Filamentous hemagglutinin and a two-helix minibinder: a stepwise design exercise

The target is filamentous hemagglutinin from Pseudomonadota; the chain shown may be one domain of it.

Target sequence: MNPQGLSEAARAWEKHAGRQDGTFEPLKGNVAQKNAAANKFVNEVLGNPNTIKAELSRGGIEYRLLDGKGIRYNADGSFSGVLDPKRNK
Starting binder sequence: DKKYSPEDIENIFEDFMAQFHDMMDLIKKGGASSKEIVNEFRELMNYFDDLVEAIIVYAAQLQ

Predicted complex (target, then binder):
Amino acid sequence: MNPQGLSEAARAWEKHAGRQDGTFEPLKGNVAQKNAAANKFVNEVLGNPNTIKAELSRGGIEYRLLDGKGIRYNADGSFSGVLDPKRNK
Amino acid sequence: DKKYSPEDIENIFEDFMAQFHDMMDLIKKGGASSKEIVNEFRELMNYFDDLVEAIIVYAAQLQ
């Protein structure tokens, strides 16, 4: 958990919400509410039957919803970050 | 069966650069734990691996 009390998922979400072409909307509310919202997203990704699982070259795993939003875990099982959909230009 | 376009490569590079800037911003801001910094670097390396794969696969498509 970072110095602001945000979970790893909430921090990753907020980081992606700040990106120029990002698709994540800024989280609302206090730290507890932000952490709950980010956790709900992680659970939705992992629990969705249509989620696409892909192995990463360093042994981690990527999970993407059909819309392309997703999460990554490192090979040791630790949370890596969230993913915006792949862009089409 | 993965395929990549030059545009896909560019997009992956942009993601890599955004992650690099986020990591450097975290370092420069101060107060981040070692664990937080290492995690940002691990995520940066995942984007780098994506870029390497995209370039290798694209080059193979030209054969």

Nothing here was measured: the structures are computed, and the effect of each sequence change is inferred from how a structure prediction model rates the interface.

1. Step 1 makes two replacements on the binder's helix 2, Glu43Tyr and Asn46Gln, and together they are predicted to be strongly deleterious. In the starting design, Glu43 forms a salt bridge with the target's Lys15 and packs against its Ser80, while Asn46 hydrogen-bonds to Ser80. With the pair in place, the model finds no placement it trusts for either new side chain. Tyrosine cannot supply the negative charge that Lys15 had, which may contribute, but the pair does not show which replacement does the harm. The starting design remains the working design.

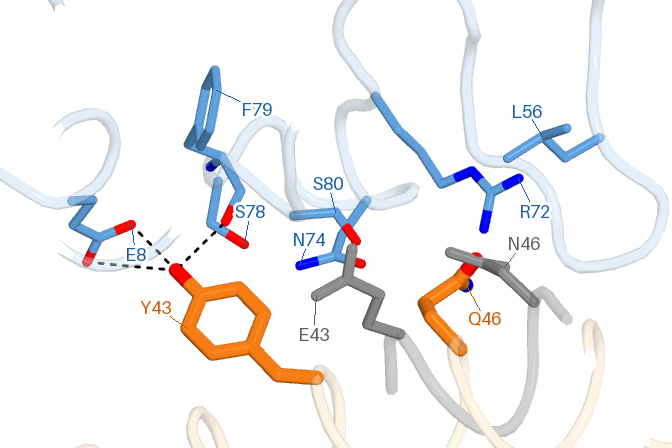
Close-up of Glu43Tyr and Asn46Gln, old side chains gray and new ones orange, with the target's Glu8, Leu56, Arg72, Asn74, Ser78, Phe79 and Ser80 in blue. Here and below, any dashes link polar atoms that lie close in one sampled model; the text follows the consensus of the predictions, so the two can differ.

2. Step 2 is a single replacement near the start of helix 2, Glu36Tyr, and it is predicted to bind better. Glu36 only grazes the target's Met1, Asn2, Pro3 and Arg11; Tyr36 packs against Arg11. Elsewhere, the binder's Asn39 gains a hydrogen bond to the target's Asn74, while Glu40 loses its salt bridge with Arg11. A likely reason for the gain is that the large aromatic ring offers Arg11 more surface. Tyr36 is carried forward.

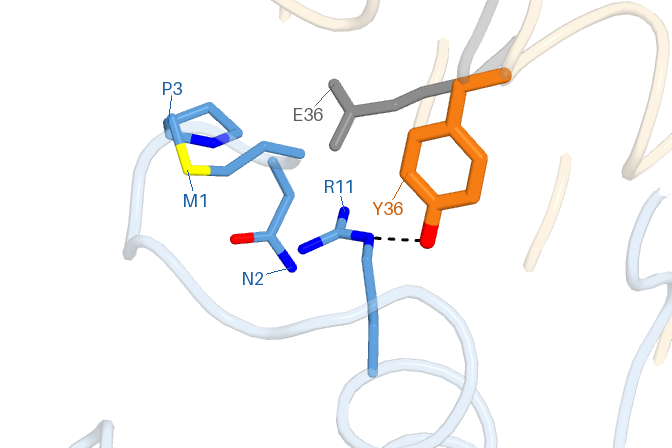
Close-up of Glu36Tyr with the target's Met1, Asn2, Pro3 and Arg11.

3. Step 3 combines Leu26Tyr, on helix 1, with Asp49Asn, on helix 2, and the pair is expected to reduce affinity. Leu26 has no lasting contact with the target, and Tyr26 adds only a light touch on Arg11. Asp49 packs on the target's Ser57 and Arg58 and forms a salt bridge with Arg58; Asn49 keeps only the packing on Arg58. The lost charge pairing is a plausible cause, though the two replacements are not separated. Neither is kept.

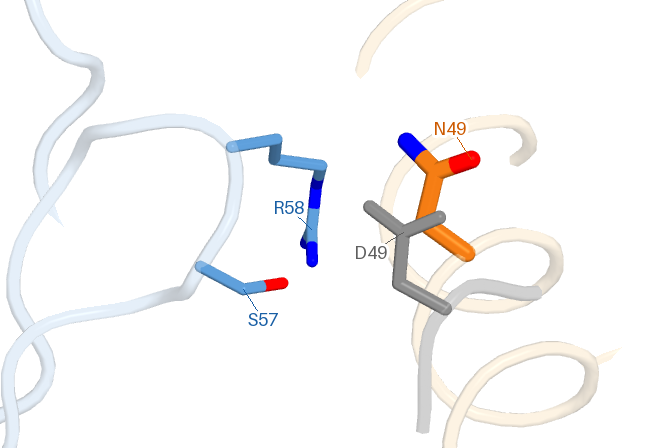
Close-up of Asp49Asn with the target's Ser57 and Arg58.

4. Step 4 brings in Glu40Leu and Asp49Glu, both on helix 2, and the outcome is predicted to be much worse. In the working design, Glu40 holds the target's Lys15 through a salt bridge and Asp49 holds Arg58. Afterward neither new side chain has a reliably predicted position. Leu40 has no charge to offer Lys15, which probably hurts; Glu49 keeps its charge but is longer, and its share of the damage is unknown. The working design stands.

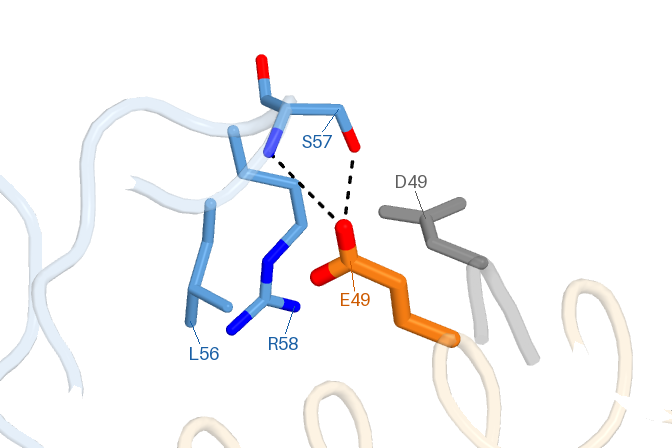
Close-up of Asp49Glu with the target's Leu56, Ser57 and Arg58.

5. Step 5 introduces Leu26Asp and Tyr36Asp, one on each helix, and the combination is predicted to be beneficial. Asp26 forms salt bridges with the target's Arg11 and Lys15, where Leu26 had no steady partner. Asp36 still packs on Arg11 and adds a salt bridge to it. Glu40 regains its own salt bridge with Arg11, while Gln19 loses a hydrogen bond to Lys15 and Asn39 loses two, to Asn74 and to the backbone of Ser80. Added negative charge facing two basic residues fits the gain, which belongs to the pair. Both aspartates join the working design.

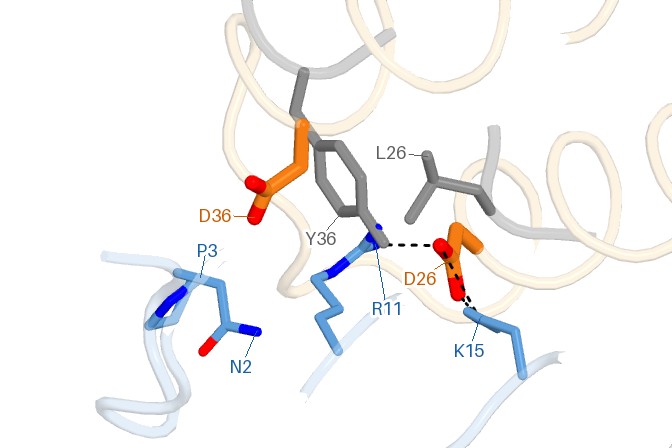
Close-up of Leu26Asp and Tyr36Asp with the target's Asn2, Pro3, Arg11 and Lys15.

6. Step 6 tests Glu7Leu, early in helix 1, and it is predicted to be neutral. Glu7 packs against the target's Lys89, and so does Leu7. Since the working design shows packing but no salt bridge here, losing the charge may cost little. Glu7 stays.

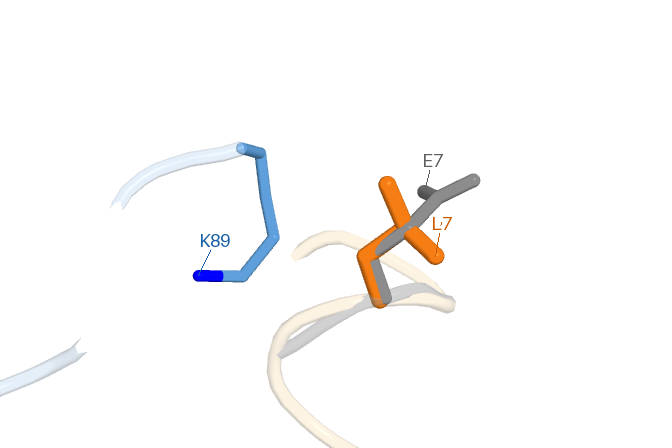
Close-up of Glu7Leu with the target's Lys89.

7. Step 7 pairs Asp8Thr, on helix 1, with Asn39Val, on helix 2, and is expected to enhance affinity. The binder's Asp8 lightly touches the target's Arg87, and Thr8 lightly touches Lys89 instead. Asn39 gives up a hydrogen bond to the target's Glu8, and Val39 makes only slight contact with Glu8, Phe79 and Ser80. The binder's Arg42 gains a hydrogen bond to Ser78. These modest shifts do not clearly explain the improvement, and the replacements are not tested apart. Thr8 and Val39 are both carried forward.

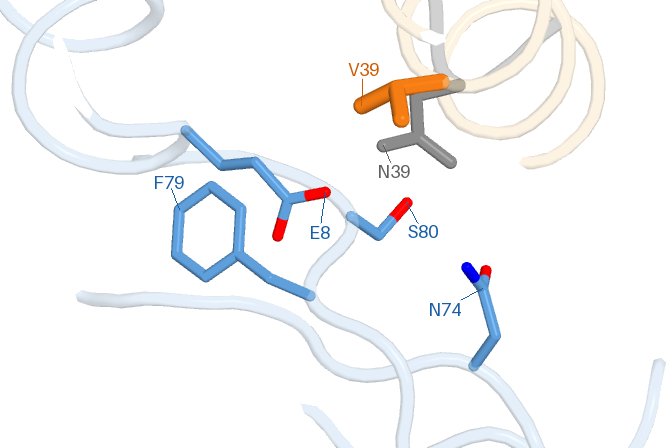
Close-up of Asn39Val with the target's Glu8, Asn74, Phe79 and Ser80.

8. Step 8 places an acid in the middle of helix 2 with Tyr47Asp, and the design is predicted to bind far worse. Tyr47 brushes the target's His16, Arg19, Arg72, Val82 and Leu83. Asp47 forms a salt bridge with Arg72, and Asn46 gains a hydrogen bond to Asn74, so the contacts alone look favorable. One possible reason is that the binder's Asp50 already pairs with Arg72, and a second acid nearby crowds negative charge. Tyr47 is retained.

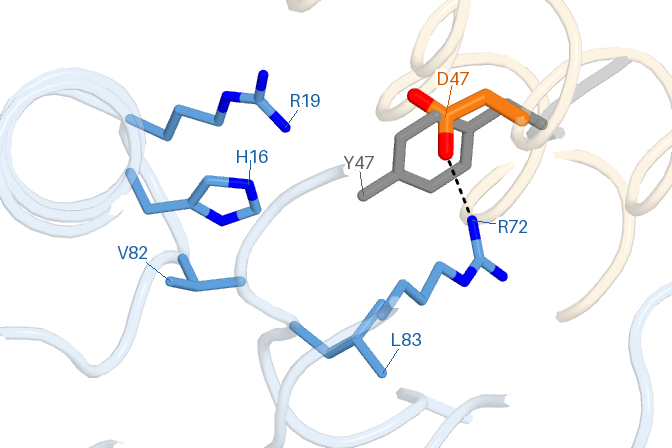
Close-up of Tyr47Asp with the target's His16, Arg19, Arg72, Val82 and Leu83.

9. Step 9 changes one residue of helix 1, Gln19Glu, and this is predicted to be strongly deleterious. Gln19 hydrogen-bonds to the target's Arg19. Glu19 forms salt bridges with Lys15 and Arg19, packs on Arg19 and hydrogen-bonds to His16. Yet Asp26 loses its salt bridge with Lys15, and Glu43 exchanges Arg72 for Lys15. The new acid may compete with its neighbors for the same basic residues, although the contacts do not fully account for so large a drop. Gln19 remains.

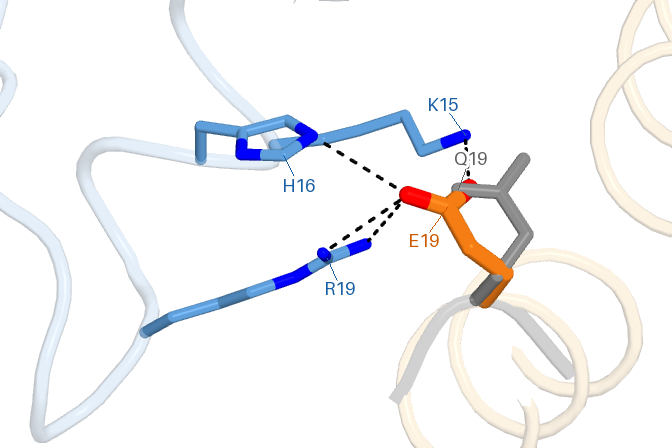
Close-up of Gln19Glu with the target's Lys15, His16 and Arg19.

10. Step 10 joins Glu7Leu to Tyr47Asp, and the result is again predicted to be much worse. The packing of Glu7 on the target's Lys89 and the light contacts of Tyr47 give way to side chains the model cannot place with confidence. Asp47 was harmful on its own in step 8, and Leu7, which looked neutral in step 6, does not rescue it. The working design is unchanged.

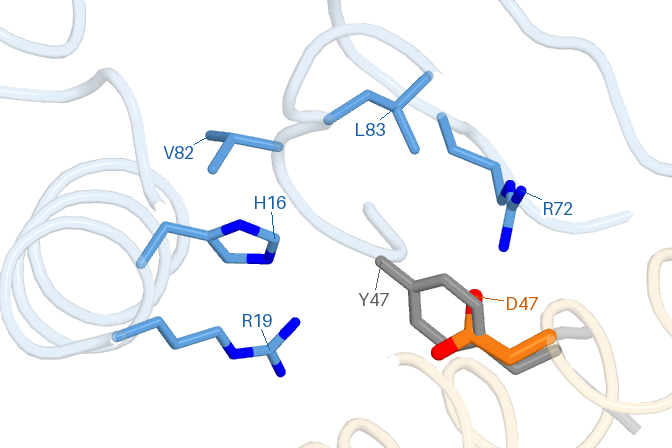
Close-up of Tyr47Asp with the target's His16, Arg19, Arg72, Val82 and Leu83.

11. Step 11 makes two replacements on helix 2, Tyr47His and Asp49Ala, and affinity is expected to fall sharply. His47 keeps only faint contact with the target's Arg19 and Arg72. Ala49 still packs on Arg58 but loses the salt bridge to it and the packing on Ser57. Glu43 also loses its salt bridge with Arg72. Alanine's lack of charge opposite Arg58 is a reasonable suspect, but the pair leaves the blame shared. Neither replacement is adopted.

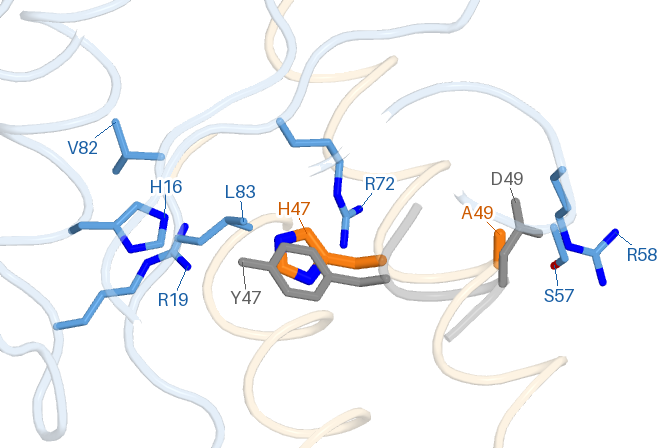
Close-up of Tyr47His and Asp49Ala with the target's His16, Arg19, Ser57, Arg58, Arg72, Val82 and Leu83.

12. Step 12 combines Glu7Leu, Tyr47Asp and Asp50Val, and the trio is predicted to bind better. Asp47 forms a salt bridge with the target's Arg72, taking over from Asp50, while Val50 packs on Leu56. Asn46 now also packs on Leu56 and hydrogen-bonds to Asn74; Leu7 has no steady contact. Only Asp50Val separates this set from the failed pair of step 10, so it accounts for the reversal in this setting. Relief of crowded negative charge, plus a greasy partner for Leu56, would fit. All three replacements enter the working design.

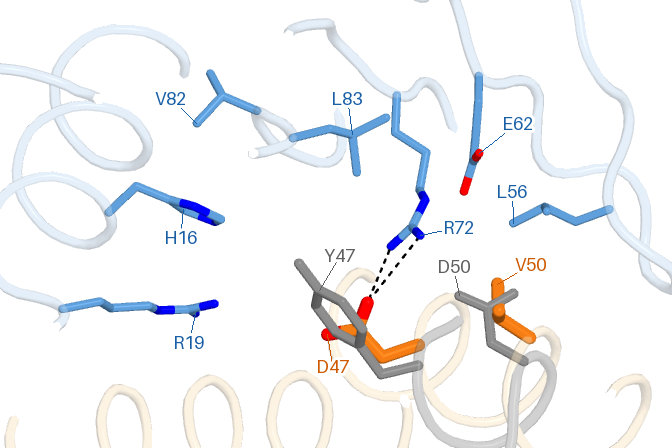
Close-up of Tyr47Asp and Asp50Val with the target's His16, Arg19, Leu56, Glu62, Arg72, Val82 and Leu83.

13. Step 13 lengthens one side chain on helix 2, Asn46Gln, and is predicted to be strongly deleterious. Asn46 packs on the target's Leu56 and Arg72 and hydrogen-bonds to Asn74 and Ser80. Gln46 bonds to Arg72, Ser80 and the backbone of Tyr73, but no longer packs on Leu56. Glu43 loses its salt bridge with Arg72 and its hydrogen bond to Ser80. The extra length probably disturbs this close-set group. Asn46 stays.

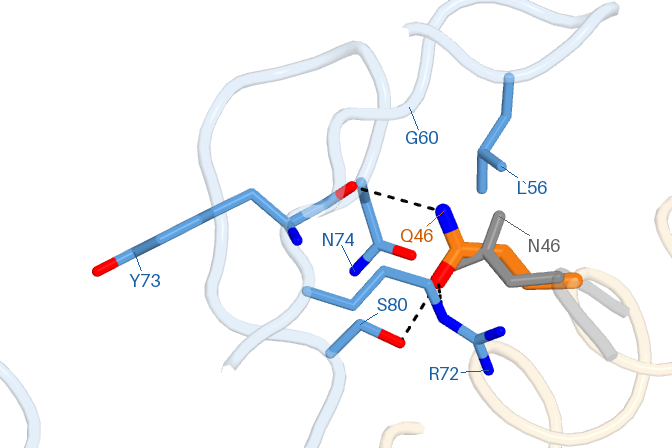
Close-up of Asn46Gln with the target's Leu56, Gly60, Arg72, Tyr73, Asn74 and Ser80.

14. Step 14 alters helix 1 with Asp15Glu and Ala18His, and the pair is predicted to bind worse. Asp15 forms a salt bridge with the target's Arg87; Glu15 pairs with Arg19 instead. His18 packs on Arg19, as Ala18 did. Asn11 loses the hydrogen bond its backbone makes to Arg87. Weaker hold on Arg87 may explain the decline, but the two effects are not separated. Both are set aside.

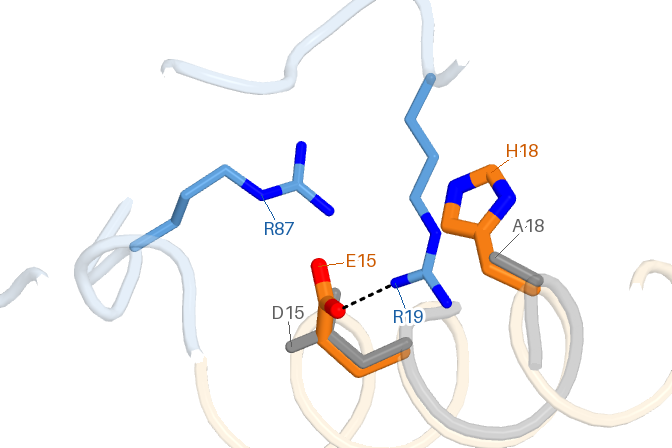
Close-up of Asp15Glu and Ala18His with the target's Arg19 and Arg87.

15. Step 15 tries Val39Ser and Glu40Asp, adjacent on helix 2, with a predicted effect close to neutral. Ser39 hydrogen-bonds to the target's Glu8, where Val39 made only slight contact. Asp40 keeps both salt bridges of Glu40, to Arg11 and Lys15. Preserving that charge likely explains why so little changes. The working design is kept.

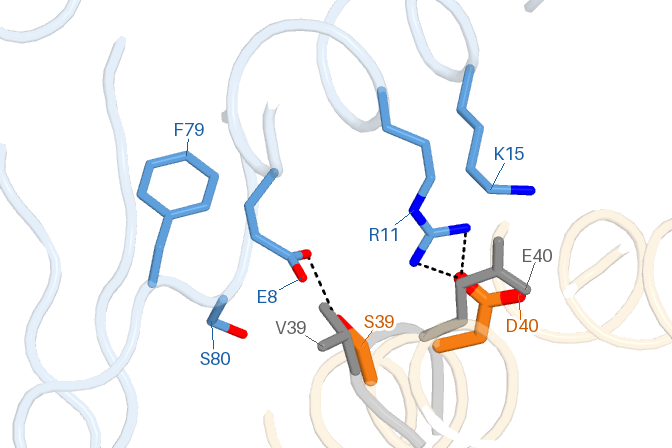
Close-up of Val39Ser and Glu40Asp with the target's Glu8, Arg11, Lys15, Phe79 and Ser80.

16. Step 16 swaps Gly31Lys, in the loop, and Phe48Leu, on helix 2, and no real change in affinity is expected. None of the four side chains, old or new, has a steady contact with the target, which is consistent with the flat result. Neither is carried forward.

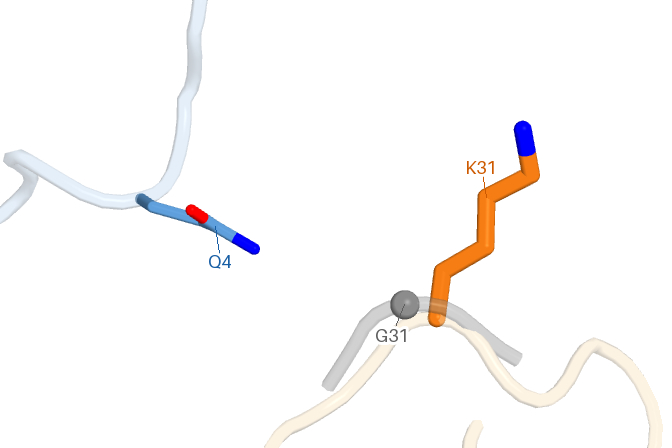
Close-up of Gly31Lys with the target's Gln4.

17. Step 17 repeats Val39Ser and Glu40Asp and adds Ile56Met, also on helix 2; the trio is predicted to be about neutral. Ser39 again bonds to the target's Glu8, and Asp40 again holds Arg11 and Lys15. Position 56 touches nothing steadily before or after, so a small effect there is unsurprising. The working design does not change.

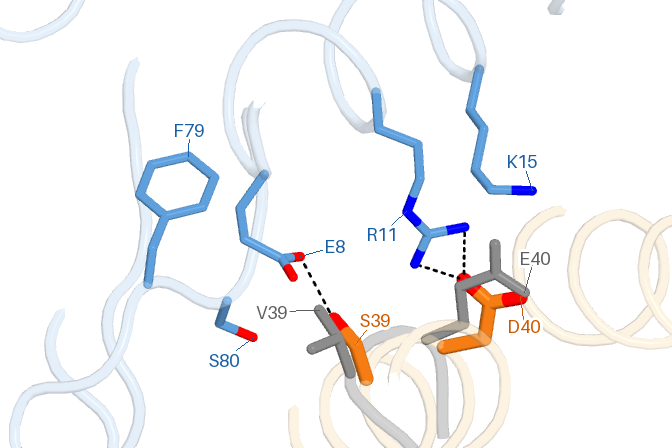
Close-up of Val39Ser and Glu40Asp with the target's Glu8, Arg11, Lys15, Phe79 and Ser80.

The best design overall is therefore the one reached in step 12, predicted to bind far better than the start. It carries Glu7Leu, Asp8Thr, Leu26Asp, Glu36Asp, Asn39Val, Tyr47Asp and Asp50Val.

Final binder sequence: DKKYSPLTIENIFEDFMAQFHDMMDDIKKGGASSKDIVVEFRELMNDFDVLVEAIIVYAAQLQ

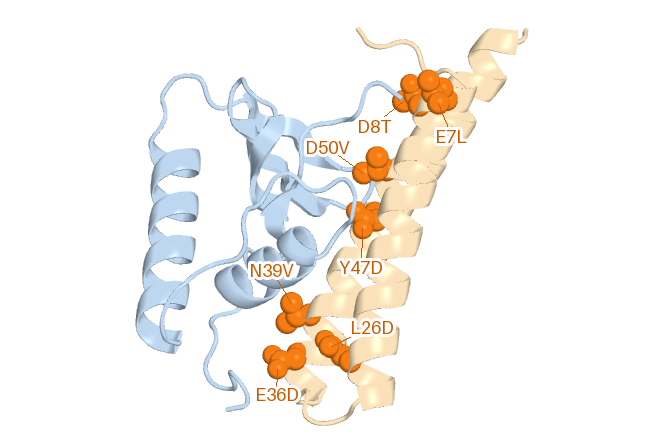
The whole final complex, target pale blue and binder pale orange, with side chains that differ from the start shown as orange spheres.

What this target wants from a binder, as far as the predictions go, is well-spaced negative charge against a strongly basic surface. Acids at binder positions 26, 36 and 40 face the target's Arg11 and Lys15; at position 40 either acid serves, while leucine appeared only in a failed pair. Asp15 faces Arg87, and Asp49 faces Arg58. Every change tried at 49 came out worse, though always alongside another replacement, so the case for aspartate is strong but not isolated.

More acid is not always better. Glutamate at 19 is predicted to be harmful by itself, so glutamine is favored there. Asp47 is favored only once Asp50, which shares Arg72 with it, has become valine, and Val50 also suits the target's Leu56. Position 46 favors asparagine, since the longer glutamine alone is predicted to be costly. Positions 7, 31, 48 and 56 appear tolerant, and 39 accepts valine or serine. The predictions thus favor matching each basic residue with an acid that fits, and avoiding crowded acids, lost charges and longer side chains where the contacts are already close.